# Designing an antibody Fv against an acylphosphatase

The target is an acylphosphatase from unclassified Candidatus Micrarchaeota.

Target: MACKRFVFEGRVQGVCFREKAARVARELGVKGWVRNLSGGGVECVVEGDAGEFLERVKNLSFPVRVDRVTQQDCAPERFDGFKVRASK

Starting heavy (HC) and light (LC) chains, each numbered sequentially: VH: QVQLQESGPGLVKPSETLSLTCTVSGGSISSSVYKYGWIRQPPGKGLEWIGSIYYNGNADYNPSLKSRVTISVDTSKNQFSLKMNSMTAADTAVYYCAREEYSLVSPNIFEYVLNIKYWGQGTLVTVSS VL: QSALTQPPSVSGAPGQRVAISCTGSSANIGGGNPVHWYQQLPRTAPKLLIYGNSARASGVPDRFSGSQSGTSASLVITGLQPEDEADYFCQSYDSSLDAYVFGTGTKVTVL

Predicted structure:
Amino acid sequence: MACKRFVFEGRVQGVCFREKAARVARELGVKGWVRNLSGGGVECVVEGDAGEFLERVKNLSFPVRVDRVTQQDCAPERFDGFKVRASK
Amino acid sequence: QVQLQESGPGLVKPSETLSLTCTVSGGSISSSVYKYGWIRQPPGKGLEWIGSIYYNGNADYNPSLKSRVTISVDTSKNQFSLKMNSMTAADTAVYYCAREEYSLVSPNIFEYVLNIKYWGQGTLVTVSS
Amino acid sequence: QSALTQPPSVSGAPGQRVAISCTGSSANIGGGNPVHWYQQLPRTAPKLLIYGNSARASGVPDRFSGSQSGTSASLVITGLQPEDEADYFCQSYDSSLDAYVFGTGTKVTVL
């Protein structure tokens, strides 16, 4: 199973992004996690339909605004659903 | 090819409300992957972002203008609009409508950025008694 | 003052190199927000030139290049041509203003 790591930047902290991303993940049945980064971005690791997850999350409406997103391959892990993790 | 065309009055009296419409052709405004915005430029000066609207009708406004601006969408006419209350001489500008979309910066790391890709031709609005 | 500052004008002869700075702060460029550049030919609407700091929009010649370092960005035009005479604006997001901000603009004159 492919694993993708995303970093989202823009107005993505303090706007319920993590909760909305987790909702999208559960609706799509993808596994992984989401957390805030100290630099102001949000990091996601997603196993499953990462393309649809990205499309849904980068187009979240106000108050979220994603100005930039990067995507990298990552090694598969064991994921228990989709979780919100502590900030890094 | 998508095209954007502003329409509305070129002259507005002080204290009145500006109402502009942008007609989108060559693409559907109801697509969830695009945002639509308004930007203005006083004659001989720089550009100021007014606000942008999402596919679901929610708008994101420049906080400096938010108290007097409303952006809305009419999907049946493939249009979006700007209303700006309490116009003053300082609001005299060319008003542009625009489409924002994500563009791939680097395929090697799959980096996407939101940018203002298509602009209308602009319409001059003069505020004068 | 303006969140993104550019020199008011730069000039060069045909074939020369010109550079346009866009000076920001930690609230915008320095916060990792991408920089976009727009070309505005006389009496026309702005046109996307460079996006995401360094990517050229479709149809833009490779003599245009963009870069970002620290809190600033730069647009470089090599092999300057008469048709490059225009105003150039940088743009980014500013987290303290919670708004897209445009640079003060630079007029490029071809001598």

None of these antibodies has been made or tested; all structures and binding outcomes are computed.

## Around target K58 and F62

HC A59 grazes target F62, and LC G32 grazes target E9 and R68. What happens to binding with HC A59G and LC G32K? It probably deteriorates. The lysine only brushes the target, while HC Y54 trades its backbone hydrogen bond at target V64 for one at K58. Either substitution could be responsible.

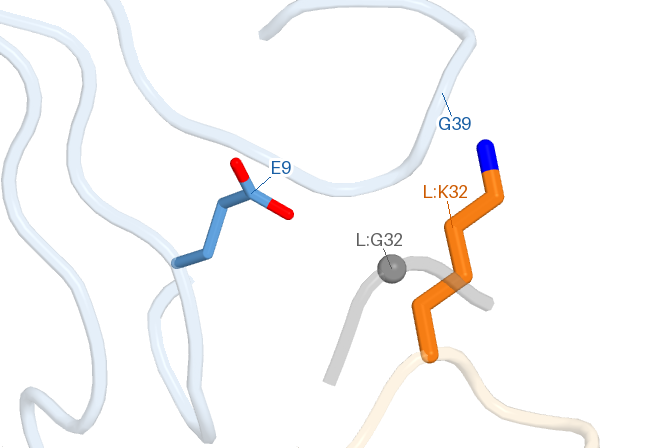
LC G32K near target E9 and G39, with the old side chain gray, the new one orange and target residues blue. Throughout, dashed lines are the polar contacts of just the one model drawn; the description keeps to bonds found in a majority of the models.

HC Y102, in CDR-H3, packs against target K58 and V66 and hydrogen-bonds to both backbones. Would HC Y102H be preferred over the starting design? Yes, it is predicted to bind better, and it is kept. Histidine retains the K58 packing and V66 bond, while HC Y54 shifts toward target L60. The smaller ring may fit this spot more comfortably.

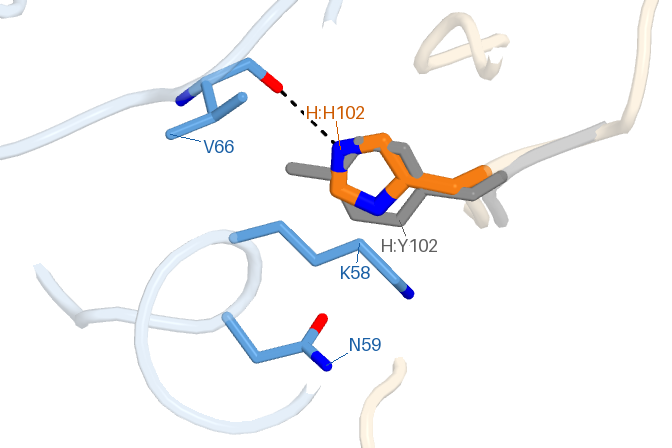
HC Y102H with target K58, N59 and V66.

## The target's arginines and the V66–Q71 strand

HC E111 forms a salt bridge with target R68, and LC Y93 rests against target R65. Is binding stronger or weaker with HC E111R and LC Y93F? Much weaker, the prediction says, with no reliable binding arrangement. Arginine facing R68 could cause repulsion, though the lost tyrosine hydroxyl may also matter.

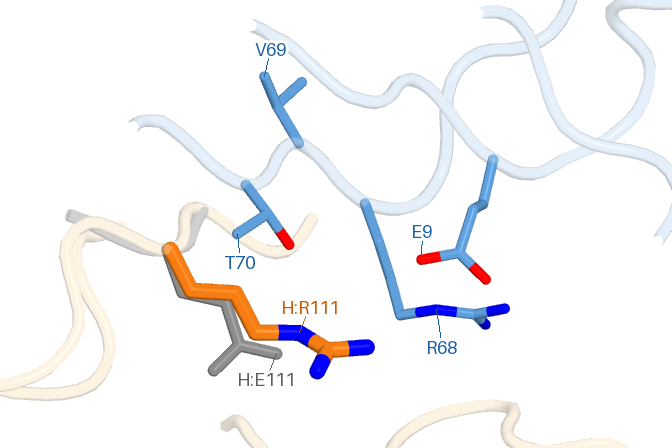
HC E111R with target E9, R68, V69 and T70.

HC D60, in CDR-H2, pairs with target R11 and packs against F62. How does HC D60N affect binding? It probably deteriorates. Asparagine keeps the packing but loses the salt bridge. Since the two side chains are similar in size, the negative charge is likely what counts.

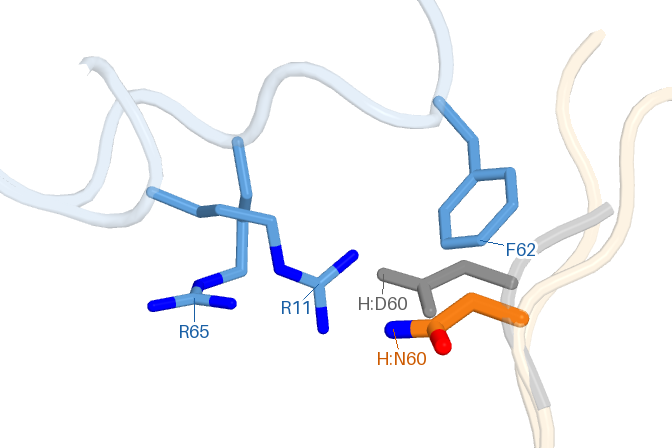
HC D60N with target R11, F62 and R65.

HC F110 and HC Y112 pair backbone to backbone with target Q71 and V69 and pack against them, with HC Y112 also reaching target L54. LC P34 leans on target R68. Would HC F110Q, HC Y112L and LC P34D beat the best design so far? Yes, predicted binding improves, and all three are kept. Both backbone pairings survive, the leucine packs against target K58, and the aspartate bridges to R68. That added charge pair is a plausible contributor, though the effects cannot be separated.

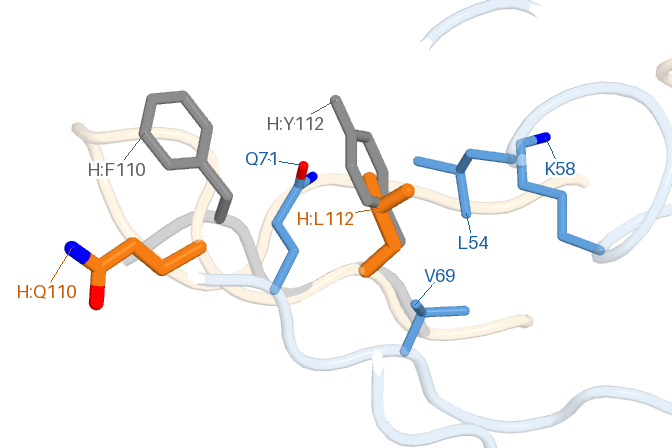
HC Y112L and HC F110Q with target L54, K58, V69 and Q71.

HC D60 pairs with target R11, HC V113 touches target R68, and LC Y93 touches target R65. Do HC D60N, HC V113M and LC Y93P make binding stronger or weaker? Far weaker in the prediction, which finds no convincing complex. HC D60N is already unfavorable alone; proline may additionally distort CDR-L3, and methionine may crowd R68.

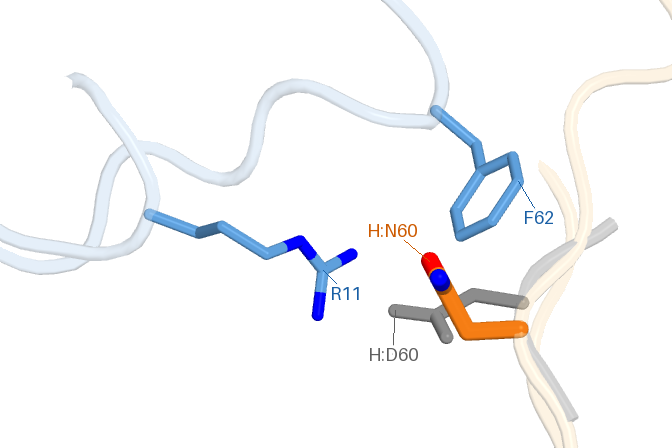
HC D60N, overlaid on the earlier design's pose, with target R11 and F62.

HC S32 brushes target N59, HC L112 packs against target K58, and LC D34 pairs with target R68. What follows from HC S32R, HC L112H and LC D34F? Binding probably deteriorates sharply, and no dependable pose emerges. Removing an acid and adding an arginine likely suits this positively charged surface poorly.

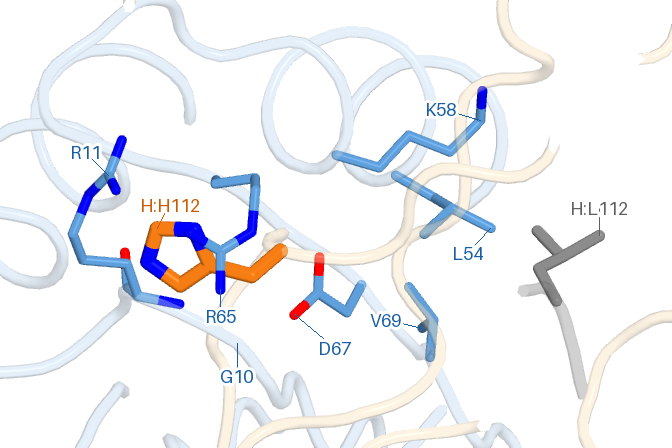
HC L112H, overlaid on the earlier design's pose, with target residues including L54, K58 and V69.

HC D60 bridges to target R11, while HC Q110 pairs with the backbone of target Q71. Would HC D60I with HC Q110Y be preferred? No, the best design so far is predicted to bind far better. Isoleucine still touches target F62 and tyrosine packs against Q71, but the salt bridge and the backbone bond both disappear. The packing apparently cannot replace them.

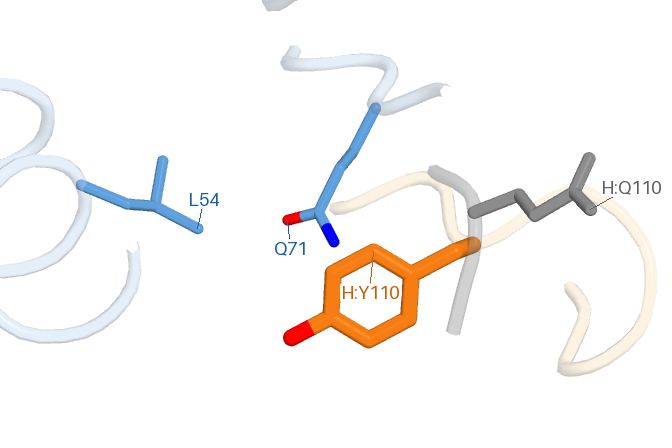
HC Q110Y with target L54 and Q71.

## Around target N59, S61 and R65

HC V33, in CDR-H1, grazes target E55 and N59; LC Y93 lies against target R65. Is binding stronger or weaker with HC V33A and LC Y93Q? It is predicted to be stronger, and both are carried forward. Alanine still grazes N59 and glutamine still packs against R65, so the contacts do not explain the gain.

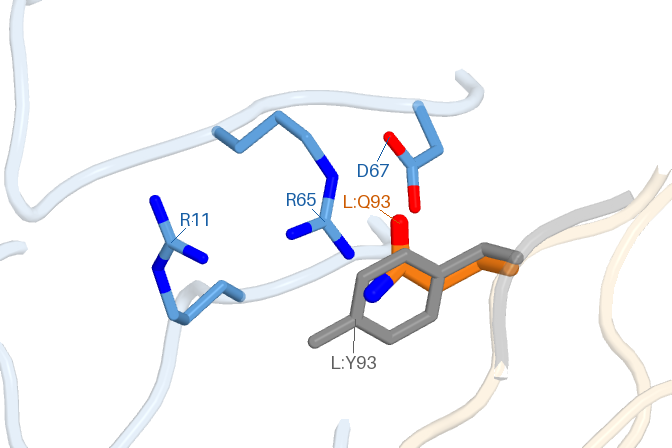
LC Y93Q with target R11, R65 and D67.

HC K35 and HC Y55 have no lasting target contacts, and LC G52 brushes target R68. What happens with HC K35R, HC Y55N and LC G52L? Binding probably deteriorates. The asparagine gains a hydrogen bond to target S61, but HC N58 loses its own, and the new arginine sits close to target R65. Repulsion there may contribute.

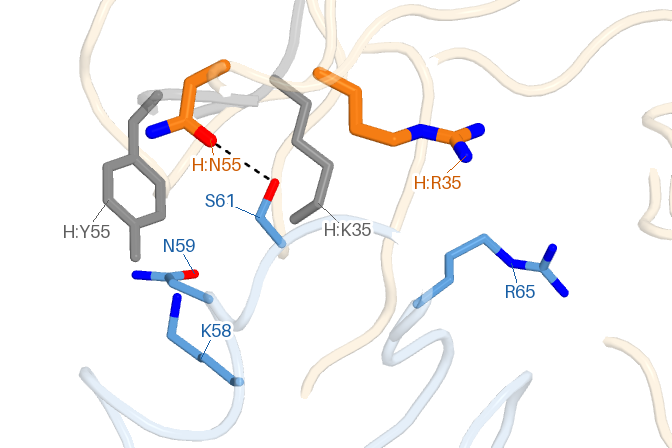
HC K35R and HC Y55N with target K58, N59, S61 and R65.

HC H102 and HC L112 pack against target K58, and HC L114 against target R65 and D67. Would HC H102Y, HC L112E and HC L114F be an improvement? No, the best design so far has much better predicted binding. Glutamate gains a salt bridge to K58 and the backbone pairings hold, but phenylalanine loses the R65 packing. Restoring the less favored tyrosine probably adds to the cost, and the new charge pair does not rescue the variant.

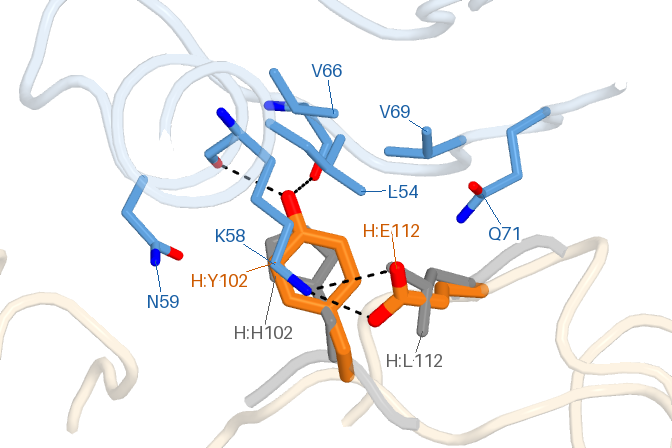
HC L112E and HC H102Y with target residues including K58, V66 and V69.

LC G52 and LC Y100 make only glancing contact with target R68 and R65, respectively. Do LC G52Y and LC Y100A strengthen or weaken binding? They are predicted to weaken it greatly, leaving no trustworthy pose. Such faint contacts explain little; the added ring may crowd its neighbors, or the removed one may support the loops.

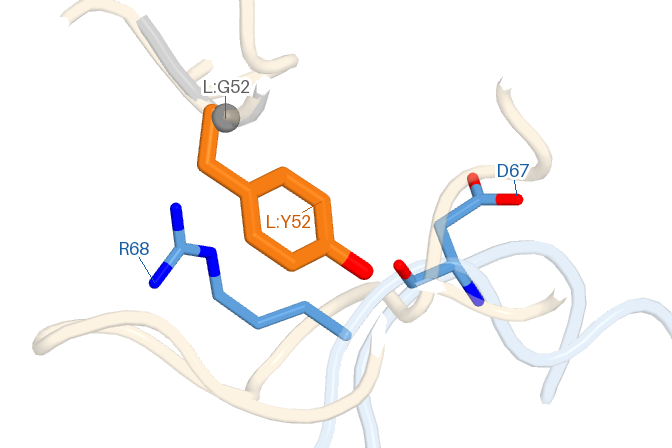
LC G52Y, overlaid on the earlier design's pose, with target D67 and R68.

## The target's R11 and R68 patches and their surroundings

HC Y54 lies across target L60, S61 and F62 and hydrogen-bonds to the V64 backbone. HC D60 and LC D98 both pair with target R11. What do HC Y54W, HC D60I and LC D98I do to binding? It probably deteriorates severely, with no settled complex. Both acidic partners of R11 are gone, a likely cause, and tryptophan also lacks tyrosine's hydroxyl.

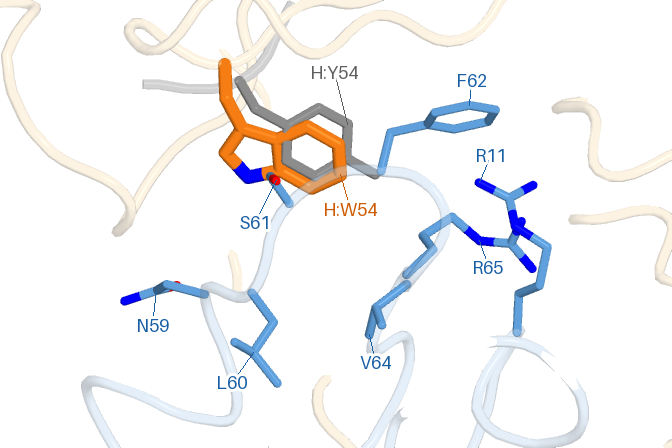
HC Y54W, overlaid on the earlier design's pose, with target residues including L60, S61, F62 and V64.

HC Y55 makes no consistent target contact, while HC E111 pairs with target R68 and touches T70. Would HC Y55Q with HC E111I be preferred? No; predicted binding is about equal, and neither substitution is kept. Glutamine stays clear of the target and isoleucine packs against R68. This salt bridge seems dispensable, perhaps because LC D34 also supplies one.

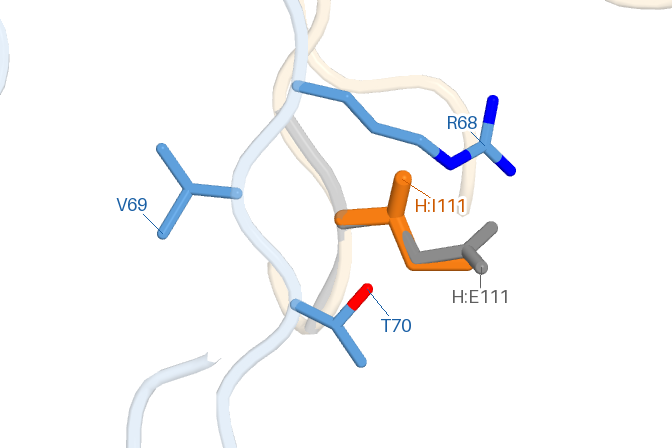
HC E111I with target R68, V69 and T70.

HC K35 has no persistent contact with the target. Is binding stronger or weaker with HC K35G? Weaker, by prediction. Glycine makes no steady contact either, but HC Y54 loses its bond to target V64, as it does in the variant containing HC K35R. Lysine may therefore help position the neighboring loop.

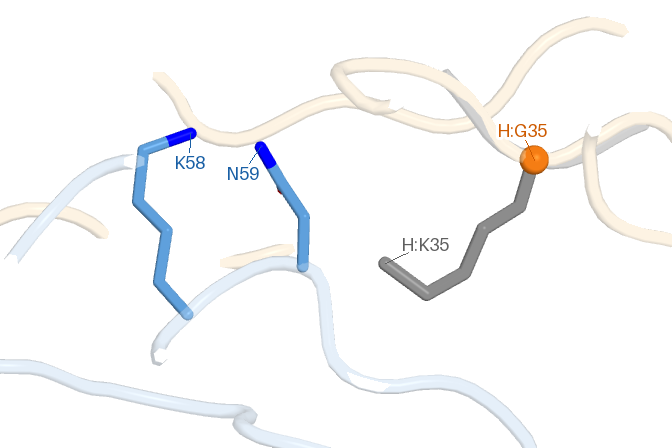
HC K35G with target K58 and N59.

HC N56 hydrogen-bonds to target S61, LC N33 grazes target D67, and LC D34 pairs with target R68. What happens with HC N56T, LC N33K and LC D34K? Binding probably deteriorates a great deal. The first two positions lose their contacts, and LC K34 places a positive charge beside R68. Turning attraction into repulsion likely accounts for part of the drop.

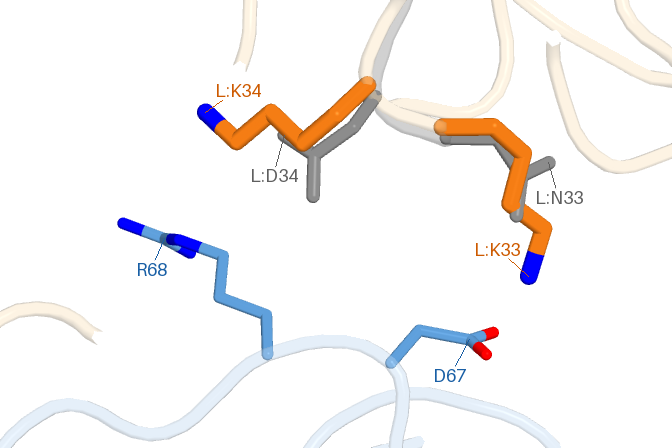
LC D34K and LC N33K with target D67 and R68.

## The whole interface

The best design overall carries HC V33A, Y102H, F110Q and Y112L with LC P34D and Y93Q. It is predicted to bind far better than the start, through a confidently modelled interface.

Final sequences: VH: QVQLQESGPGLVKPSETLSLTCTVSGGSISSSAYKYGWIRQPPGKGLEWIGSIYYNGNADYNPSLKSRVTISVDTSKNQFSLKMNSMTAADTAVYYCAREEHSLVSPNIQELVLNIKYWGQGTLVTVSS VL: QSALTQPPSVSGAPGQRVAISCTGSSANIGGGNDVHWYQQLPRTAPKLLIYGNSARASGVPDRFSGSQSGTSASLVITGLQPEDEADYFCQSQDSSLDAYVFGTGTKVTVL

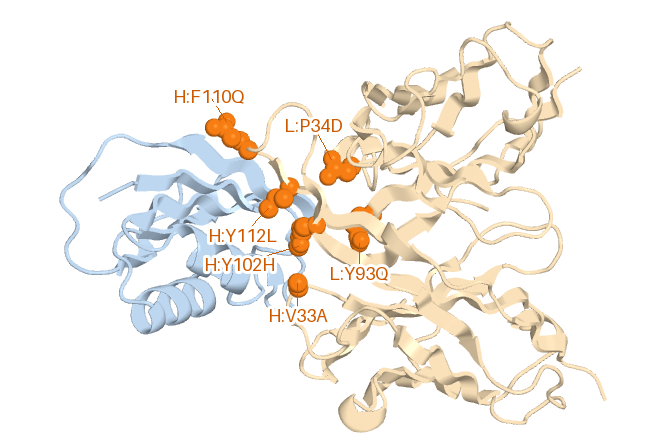
The final complex, with the target pale blue, the binder pale orange and side chains that differ from the start as orange spheres.

The predictions favor a CDR-H3 that runs along the target's strand, with the backbones of HC Q110, L112 and L114 bonded to target Q71, V69 and D67. Beside target K58, they prefer histidine to tyrosine at HC 102.

They also favor acids facing the target's arginines: HC D60 and LC D98 at R11, and LC D34 at R68. Only HC D60 is examined alone, and HC 111 appears to tolerate an uncharged side chain. The best design covers the target's L60–V64 loop with the ring of HC Y54, offers target S61 hydrogen bonds from HC N56 and N58, and rests LC Q93 against target R65.

The predictions argue against adding positive charge near target R65 or R68, removing the acid at HC 60, or stripping HC K35 merely because it does not touch the target.